# Fitting an antibody Fv to a charged methyltransferase surface

Acidic and basic side chains alternate across this site on a type 12 methyltransferase from Desulfonatronovibrionaceae, so a charge that suits one target residue can repel its neighbor. The antibody Fv must negotiate this mosaic while also covering a proline-rich helical patch. All structures and binding effects here are computed; none is measured.

Target sequence: MQQHNASEPAGILKKHLHLFTASPLPGPVLDLACGSGRNGLFLAEQGLEVYFWDRDQSGLQKIHDLALEKKLKVHTKEVDLEAESESTLPPSFFGAVLVFRYLHRPLLPDIKNTLKPGGIIVYETFTSSQALLGRPTNPDFLLRDRELYSWFQDWEILHYFEGKTEAPQEYLAGLIARKPS

Starting Fv: VH: DVQLQESGPSLVKPSQTLSLTCSVTGDLIRLSSWSWIRKFPGNRLEYMGYVSKDGSTTYNPSLKSRISITRDTSKNQYYLDLNSVTTEDTATYYCANFDLFYWGQGTLVTVSA VL: DIVLTQSPATLSVTPGNSVSLSCRASQSVSYSLHWYQQKSHESPRLLIKYARVRDSGIPSRFRGRGRGTRFRLSINSVETEDFGMYFCQQGRSFPFTFGGGTKLEIK

Numbering runs sequentially along each chain. Antibody residues are labeled VH or VL, and unlabeled residues belong to the target. A script chooses the mutations, and each variant is compared with the parent sequence, the best design up to that point.

## 1. VH p.Ser32Asn, VH p.Asp99Asn and VL p.Ser32Asn

Predicted affinity increases with these three mutations. VH Asp99, in CDR-H3, lies against Arg144 but also near the like-charged Asp145, whereas neutral VH Asn99 makes no steady contact. In CDR-H1, VH Asn32 gives up the serine's hydrogen bond to Arg146, and in CDR-L1, VL Asn32 only grazes Arg144. Relief of repulsion is a plausible explanation, although no mutation is isolated. All three are carried forward.

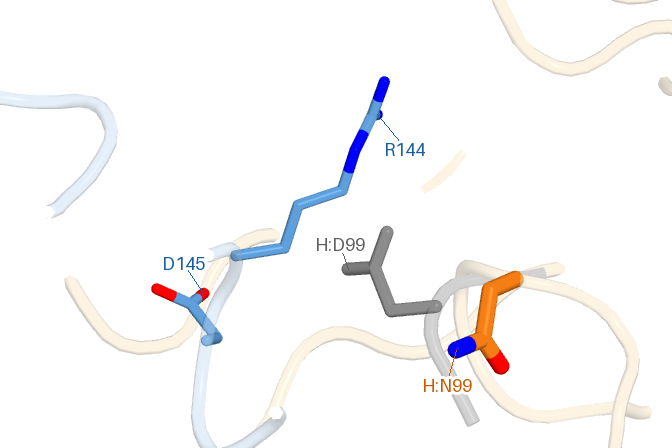
VH p.Asp99Asn beside Arg144 and Asp145, with the old side chain in gray, the new one in orange and target residues in blue. In every panel, a dashed line is a polar contact in that particular model; some don't hold up in repeat predictions, and the text doesn't count them.

## 2. VH p.Asn32Tyr, VL p.Tyr31Trp and VL p.Phe96Lys

This combination is predicted to impair binding severely, and the variant cannot be placed reliably on the target. In the parent sequence, VL Tyr31 nestles against His104, Arg105, Pro106 and Asp140, hydrogen-bonding to Arg105 and the Asp140 backbone. Tryptophan is larger and lacks its hydroxyl. Added bulk at VH 32 or the new charge in CDR-L3 could equally be responsible. The set is dropped.

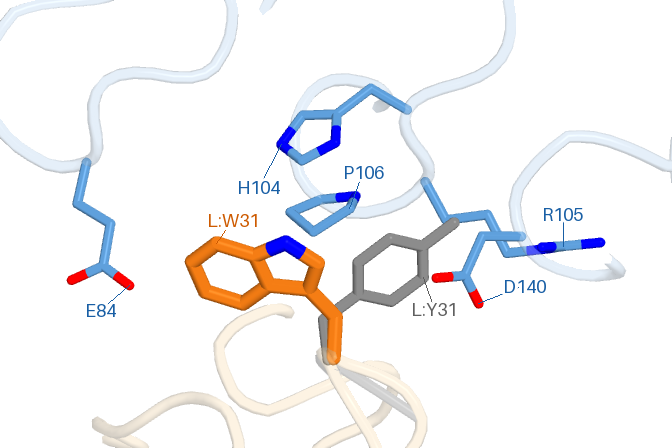
VL p.Tyr31Trp, overlaid on the parent pose, with Glu84, His104, Arg105, Pro106 and Asp140.

## 3. VH p.Lys53His and VL p.Gly91Trp

The modelled interaction gets much weaker. In CDR-H2, VH His53 hydrogen-bonds to Asp145 and touches Arg146 but lacks the lysine's salt bridge to Glu162. In CDR-L3, VL Trp91 keeps the backbone hydrogen bond to Arg144 and adds contact with Arg144 and Glu147, while VL Tyr31 loses hold of Arg105. These mixed changes do not clearly explain so large a drop. Neither mutation is kept.

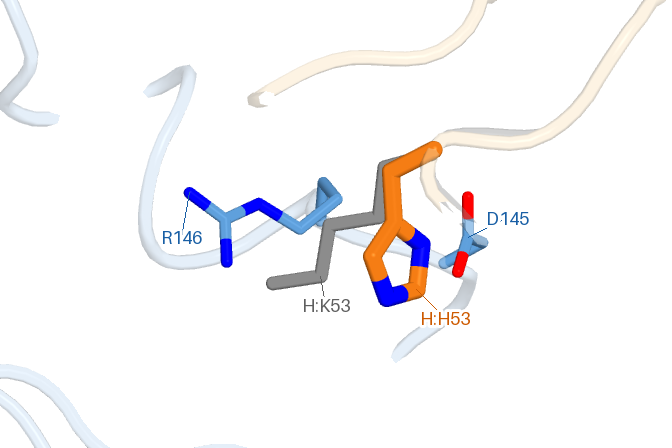
VH p.Lys53His near Asp145 and Arg146, with the parent overlaid on the variant's pose.

## 4. VH p.Asp27Trp and VH p.Ser33Lys

Together, these CDR-H1 mutations are predicted to destabilize the complex greatly, leaving no trustworthy binding geometry. The parent sequence pairs VH Asp27 with Arg146 in a salt bridge and VH Ser33 with Asp145 in a hydrogen bond. Tryptophan cannot supply that charge, and lysine may be too long for the serine's space, but their effects cannot be separated. Both are discarded.

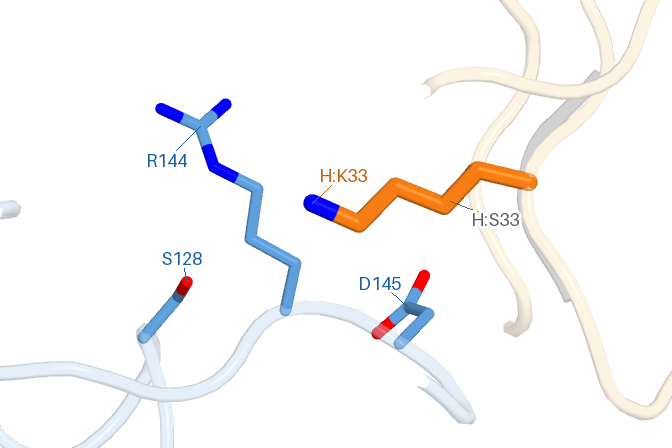
VH p.Ser33Lys, overlaid on the parent pose, with Ser128, Arg144 and Asp145.

## 5. VL p.Tyr31Phe

Predicted affinity decreases. VL Phe31 still rests against His104 and Pro106, but the contacts with Arg105 and Asp140 disappear, hydrogen bonds included. Because only a hydroxyl is removed, that group appears to secure the ring among its polar neighbors. Tyrosine stays.

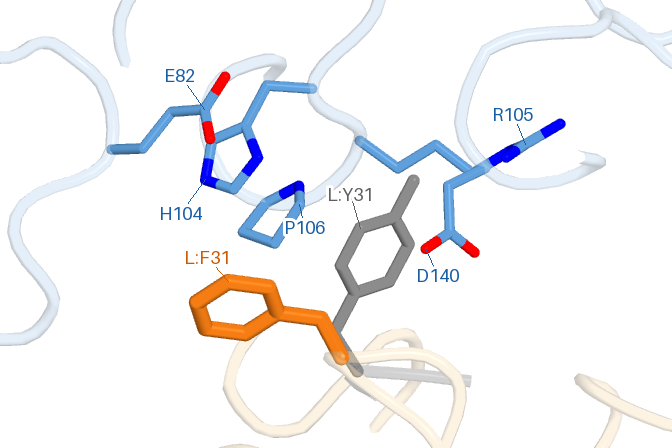
VL p.Tyr31Phe among Glu82, His104, Arg105, Pro106 and Asp140.

## 6. VH p.Asp27Tyr, VL p.Tyr50Arg and VL p.Arg92Phe

The triple variant is predicted to impair binding heavily, and its placement is uncertain. It removes the charges that pair VH Asp27 with Arg146 and VL Arg92 with Asp140. It also replaces VL Tyr50 of CDR-L2, which covers Arg105 and Pro106 and hydrogen-bonds to Glu147, with a cation that Arg105 could repel. Any of these could matter, and none is retained.

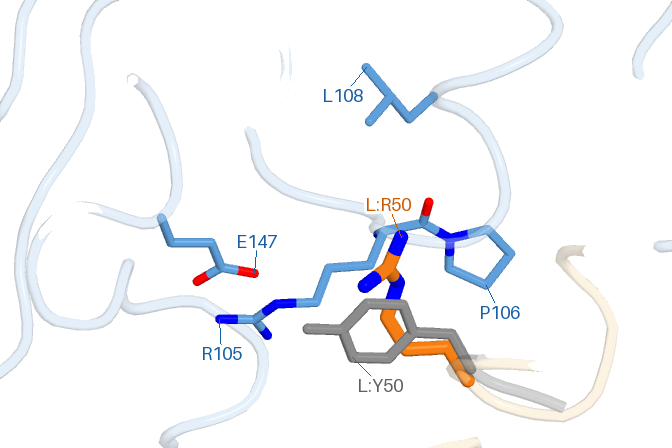
VL p.Tyr50Arg, overlaid on the parent pose, with Arg105, Pro106, Leu108 and Glu147.

## 7. VH p.Asn32Leu

This single mutation makes the modelled interaction far weaker, with no dependable pose. VH Asn32 only brushes Asp145 and Arg146, so lost contacts hardly account for the result. A hydrophobic side chain may be poorly tolerated beside these charges, or may disturb CDR-H1. Asparagine remains.

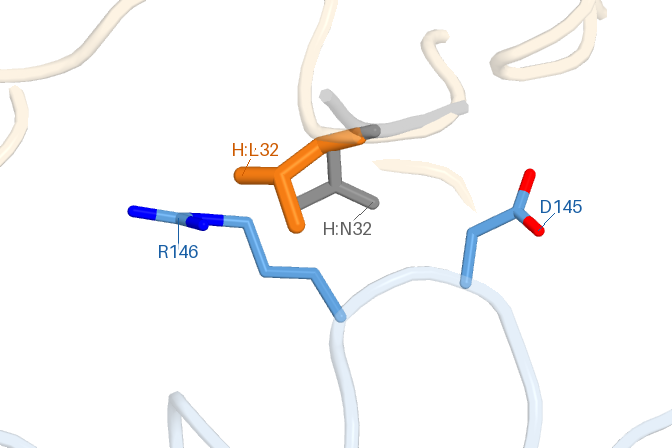
VH p.Asn32Leu, overlaid on the parent pose, beside Asp145 and Arg146.

## 8. VH p.Phe98Leu

A smaller side chain in CDR-H3 is predicted to stabilize the complex. VH Phe98 leans on Arg144, while VH Leu98 has no persistent target contact, so the benefit seems indirect. VH Asn32 now settles against Asp145 and hydrogen-bonds to its backbone, and VH Lys53 switches its salt bridge from Glu162 to Asp145. The hydrogen bonds from VH Ser33 and the VH Lys53 backbone to Asp145 are lost. Removing the ring may let the VH loops reseat around this aspartate. The variant becomes the parent sequence.

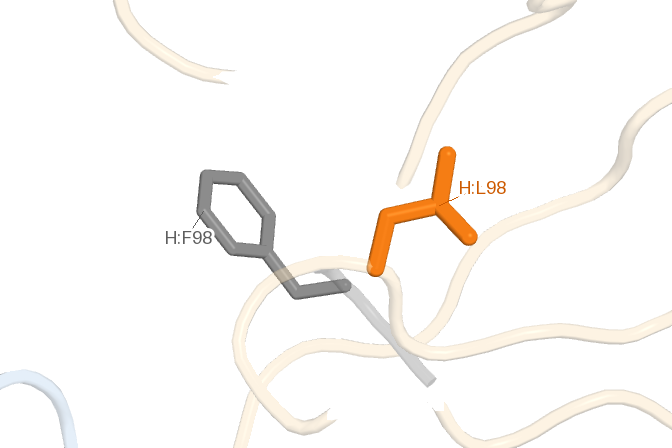
VH p.Phe98Leu, with the parent overlaid on the variant's pose and no target residue close enough to draw.

## 9. VL p.Ala51Gly and VL p.Phe96Tyr

The modelled interaction gets stronger. VL Phe96, in CDR-L3, has no steady target contact, but VL Tyr96 hydrogen-bonds to Arg144, a natural role for its added hydroxyl. Neither alanine nor glycine at VL 51 engages the target. The new bond is the likelier cause, though an effect of glycine on CDR-L2 cannot be excluded. Both mutations enter the parent sequence.

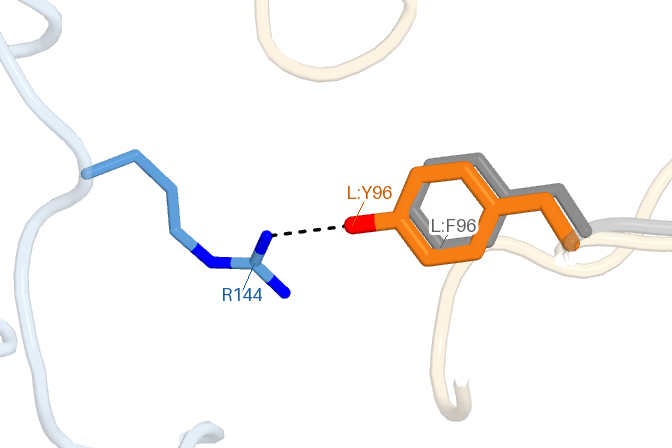
VL p.Phe96Tyr beside Arg144.

## 10. VH p.Asp27Glu and VL p.Tyr50Thr

Predicted affinity decreases sharply. VH Glu27 preserves the salt bridge to Arg146. VL Thr50 still touches Arg105 and Pro106 but loses the hydrogen bond to Glu147, presumably for lack of reach. Arg144 also loses its hydrogen bonds to the VL Gly91 backbone and to VH Asn99, which engages it in the current parent sequence. Threonine is the more obvious suspect, but it is not tested alone. The pair is dropped.

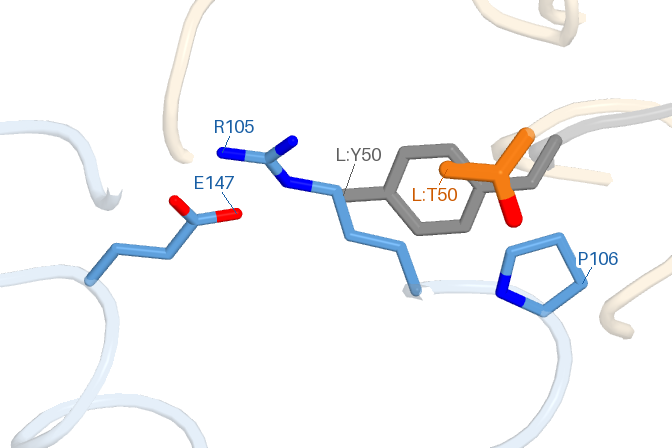
VL p.Tyr50Thr with Arg105, Pro106 and Glu147.

## 11. VL p.Tyr50Gln

Glutamine at this position is predicted to impair binding. Like threonine, it keeps contact with Arg105 and Pro106 yet misses Glu147. VH Asn32 also lets go of Asp145, and VH Lys53 moves its salt bridge back to Glu162. Polarity alone seems insufficient: tyrosine's rigid ring probably holds its hydroxyl where Glu147 can use it. The parent sequence stands.

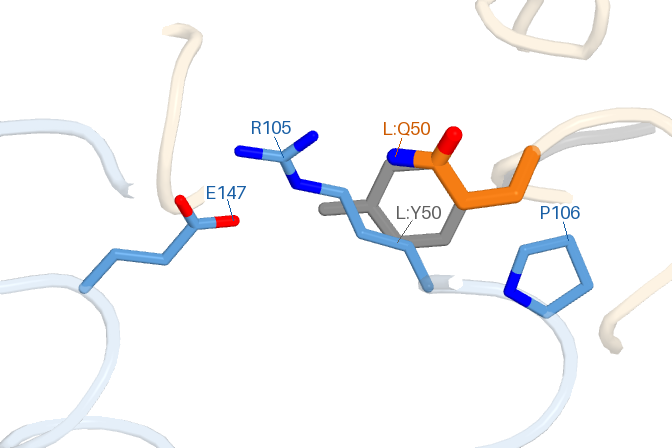
VL p.Tyr50Gln with Arg105, Pro106 and Glu147.

## 12. VH p.Asn32Lys

The mutation is predicted to destabilize the complex. Where VH Asn32 hydrogen-bonds to the Asp145 backbone, VH Lys32 lies against the like-charged Arg146. The salt bridge from VH Asp27 to Arg146 and the hydrogen bond from VL Tyr50 to Glu147 vanish, and gains elsewhere apparently do not compensate. Taken with the leucine result, this suggests a preference for a compact, neutral, polar residue. Asparagine is kept.

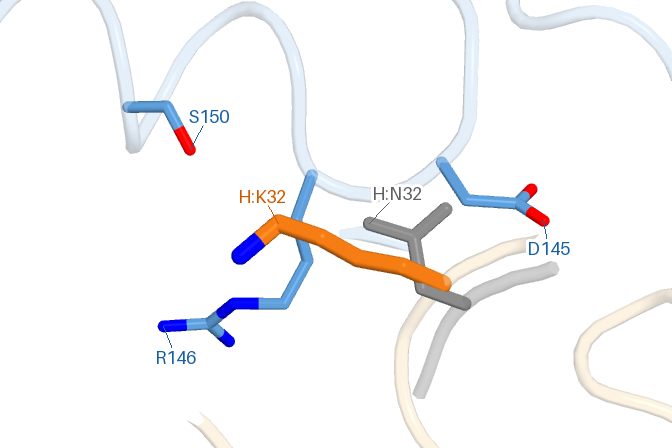
VH p.Asn32Lys near Asp145, Arg146 and Ser150.

## 13. VH p.Tyr102Trp, VL p.Gly91Asp and VL p.Arg92Phe

With these three mutations, the modelled interaction becomes much weaker. VL Asp91 forms a salt bridge to Arg144 in place of glycine's backbone hydrogen bond, but VL Phe92 gives up the salt bridge to Asp140. In CDR-H3, VH Trp102 loses the tyrosine's faint contact with Ser150 and Gln153, and VH Asn32 also leaves Asp145. The new ion pair does not rescue the set, although no single mutation can be blamed. None is carried forward.

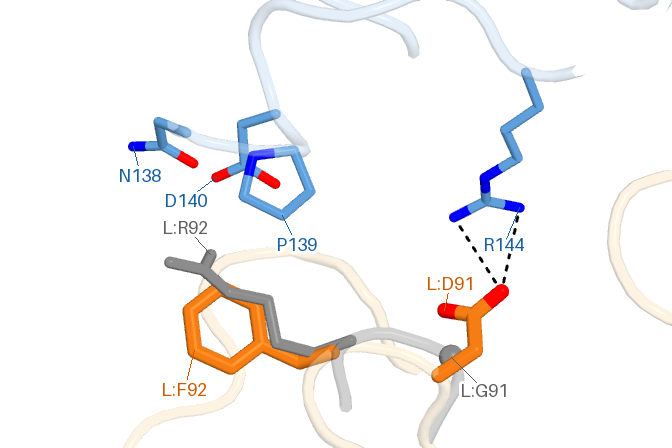
VL p.Arg92Phe and VL p.Gly91Asp with Asn138, Pro139, Asp140 and Arg144.

## 14. VH p.Asp54Glu and VH p.Thr58Tyr

Predicted affinity is essentially unchanged. Neither CDR-H2 position makes lasting contact with the target before or after mutation, which fits the neutral result. The parent sequence is retained.

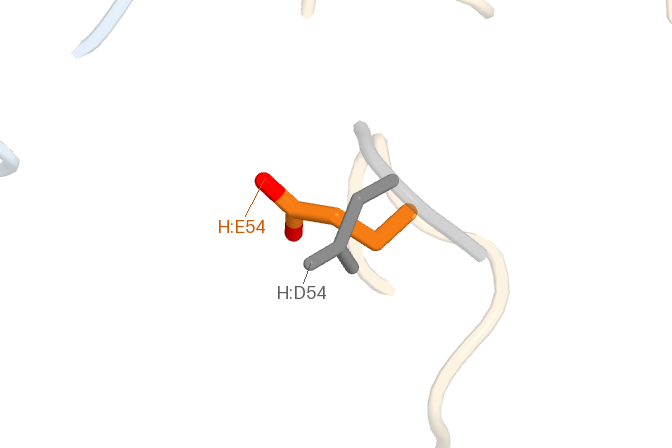
VH p.Asp54Glu, with no target residue close enough to draw.

## What the predictions favor

Variant 9 is the best design overall, with a confidently modelled interface and much stronger predicted binding than the starting Fv. It carries p.Ser32Asn, p.Phe98Leu and p.Asp99Asn in VH, and p.Ser32Asn, p.Ala51Gly and p.Phe96Tyr in VL.

Final Fv: VH: DVQLQESGPSLVKPSQTLSLTCSVTGDLIRLNSWSWIRKFPGNRLEYMGYVSKDGSTTYNPSLKSRISITRDTSKNQYYLDLNSVTTEDTATYYCANLNLFYWGQGTLVTVSA VL: DIVLTQSPATLSVTPGNSVSLSCRASQSVSYNLHWYQQKSHESPRLLIKYGRVRDSGIPSRFRGRGRGTRFRLSINSVETEDFGMYFCQQGRSFPYTFGGGTKLEIK

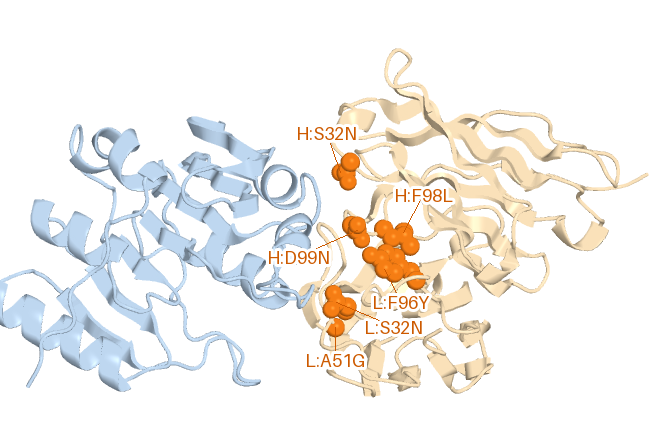
The final complex, with the target in pale blue, the Fv in pale orange and side chains that differ from the start as orange spheres.

Around the helical patch at Arg105 and Pro106, the predictions favor tyrosine at VL 31 and VL 50. Their rings cover the surface while their hydroxyls appear to anchor them to polar partners, including the Asp140 backbone and Glu147. VL Val53 adds nonpolar contact with Pro106 and Pro109.

Along the charged loop, the favored design offers Arg144 neutral hydrogen-bonding partners: VH Asn99, VL Tyr96 and the VL Gly91 backbone. Compact, polar VH Asn32 meets Asp145, and leucine is preferred over phenylalanine at VH 98. Opposite charges pair VH Asp27 with Arg146, VH Lys53 with Asp145 and VL Arg92 with Asp140, although these positions change only in combinations, so their individual worth is uncertain.

The predictions argue against giving up the tyrosine at VL 31 or VL 50 and against putting a hydrophobic or positive side chain at VH 32. More tentatively, they disfavor an acid at VH 99, near Asp145, and the replacement of salt-bridging residues with aromatic bulk.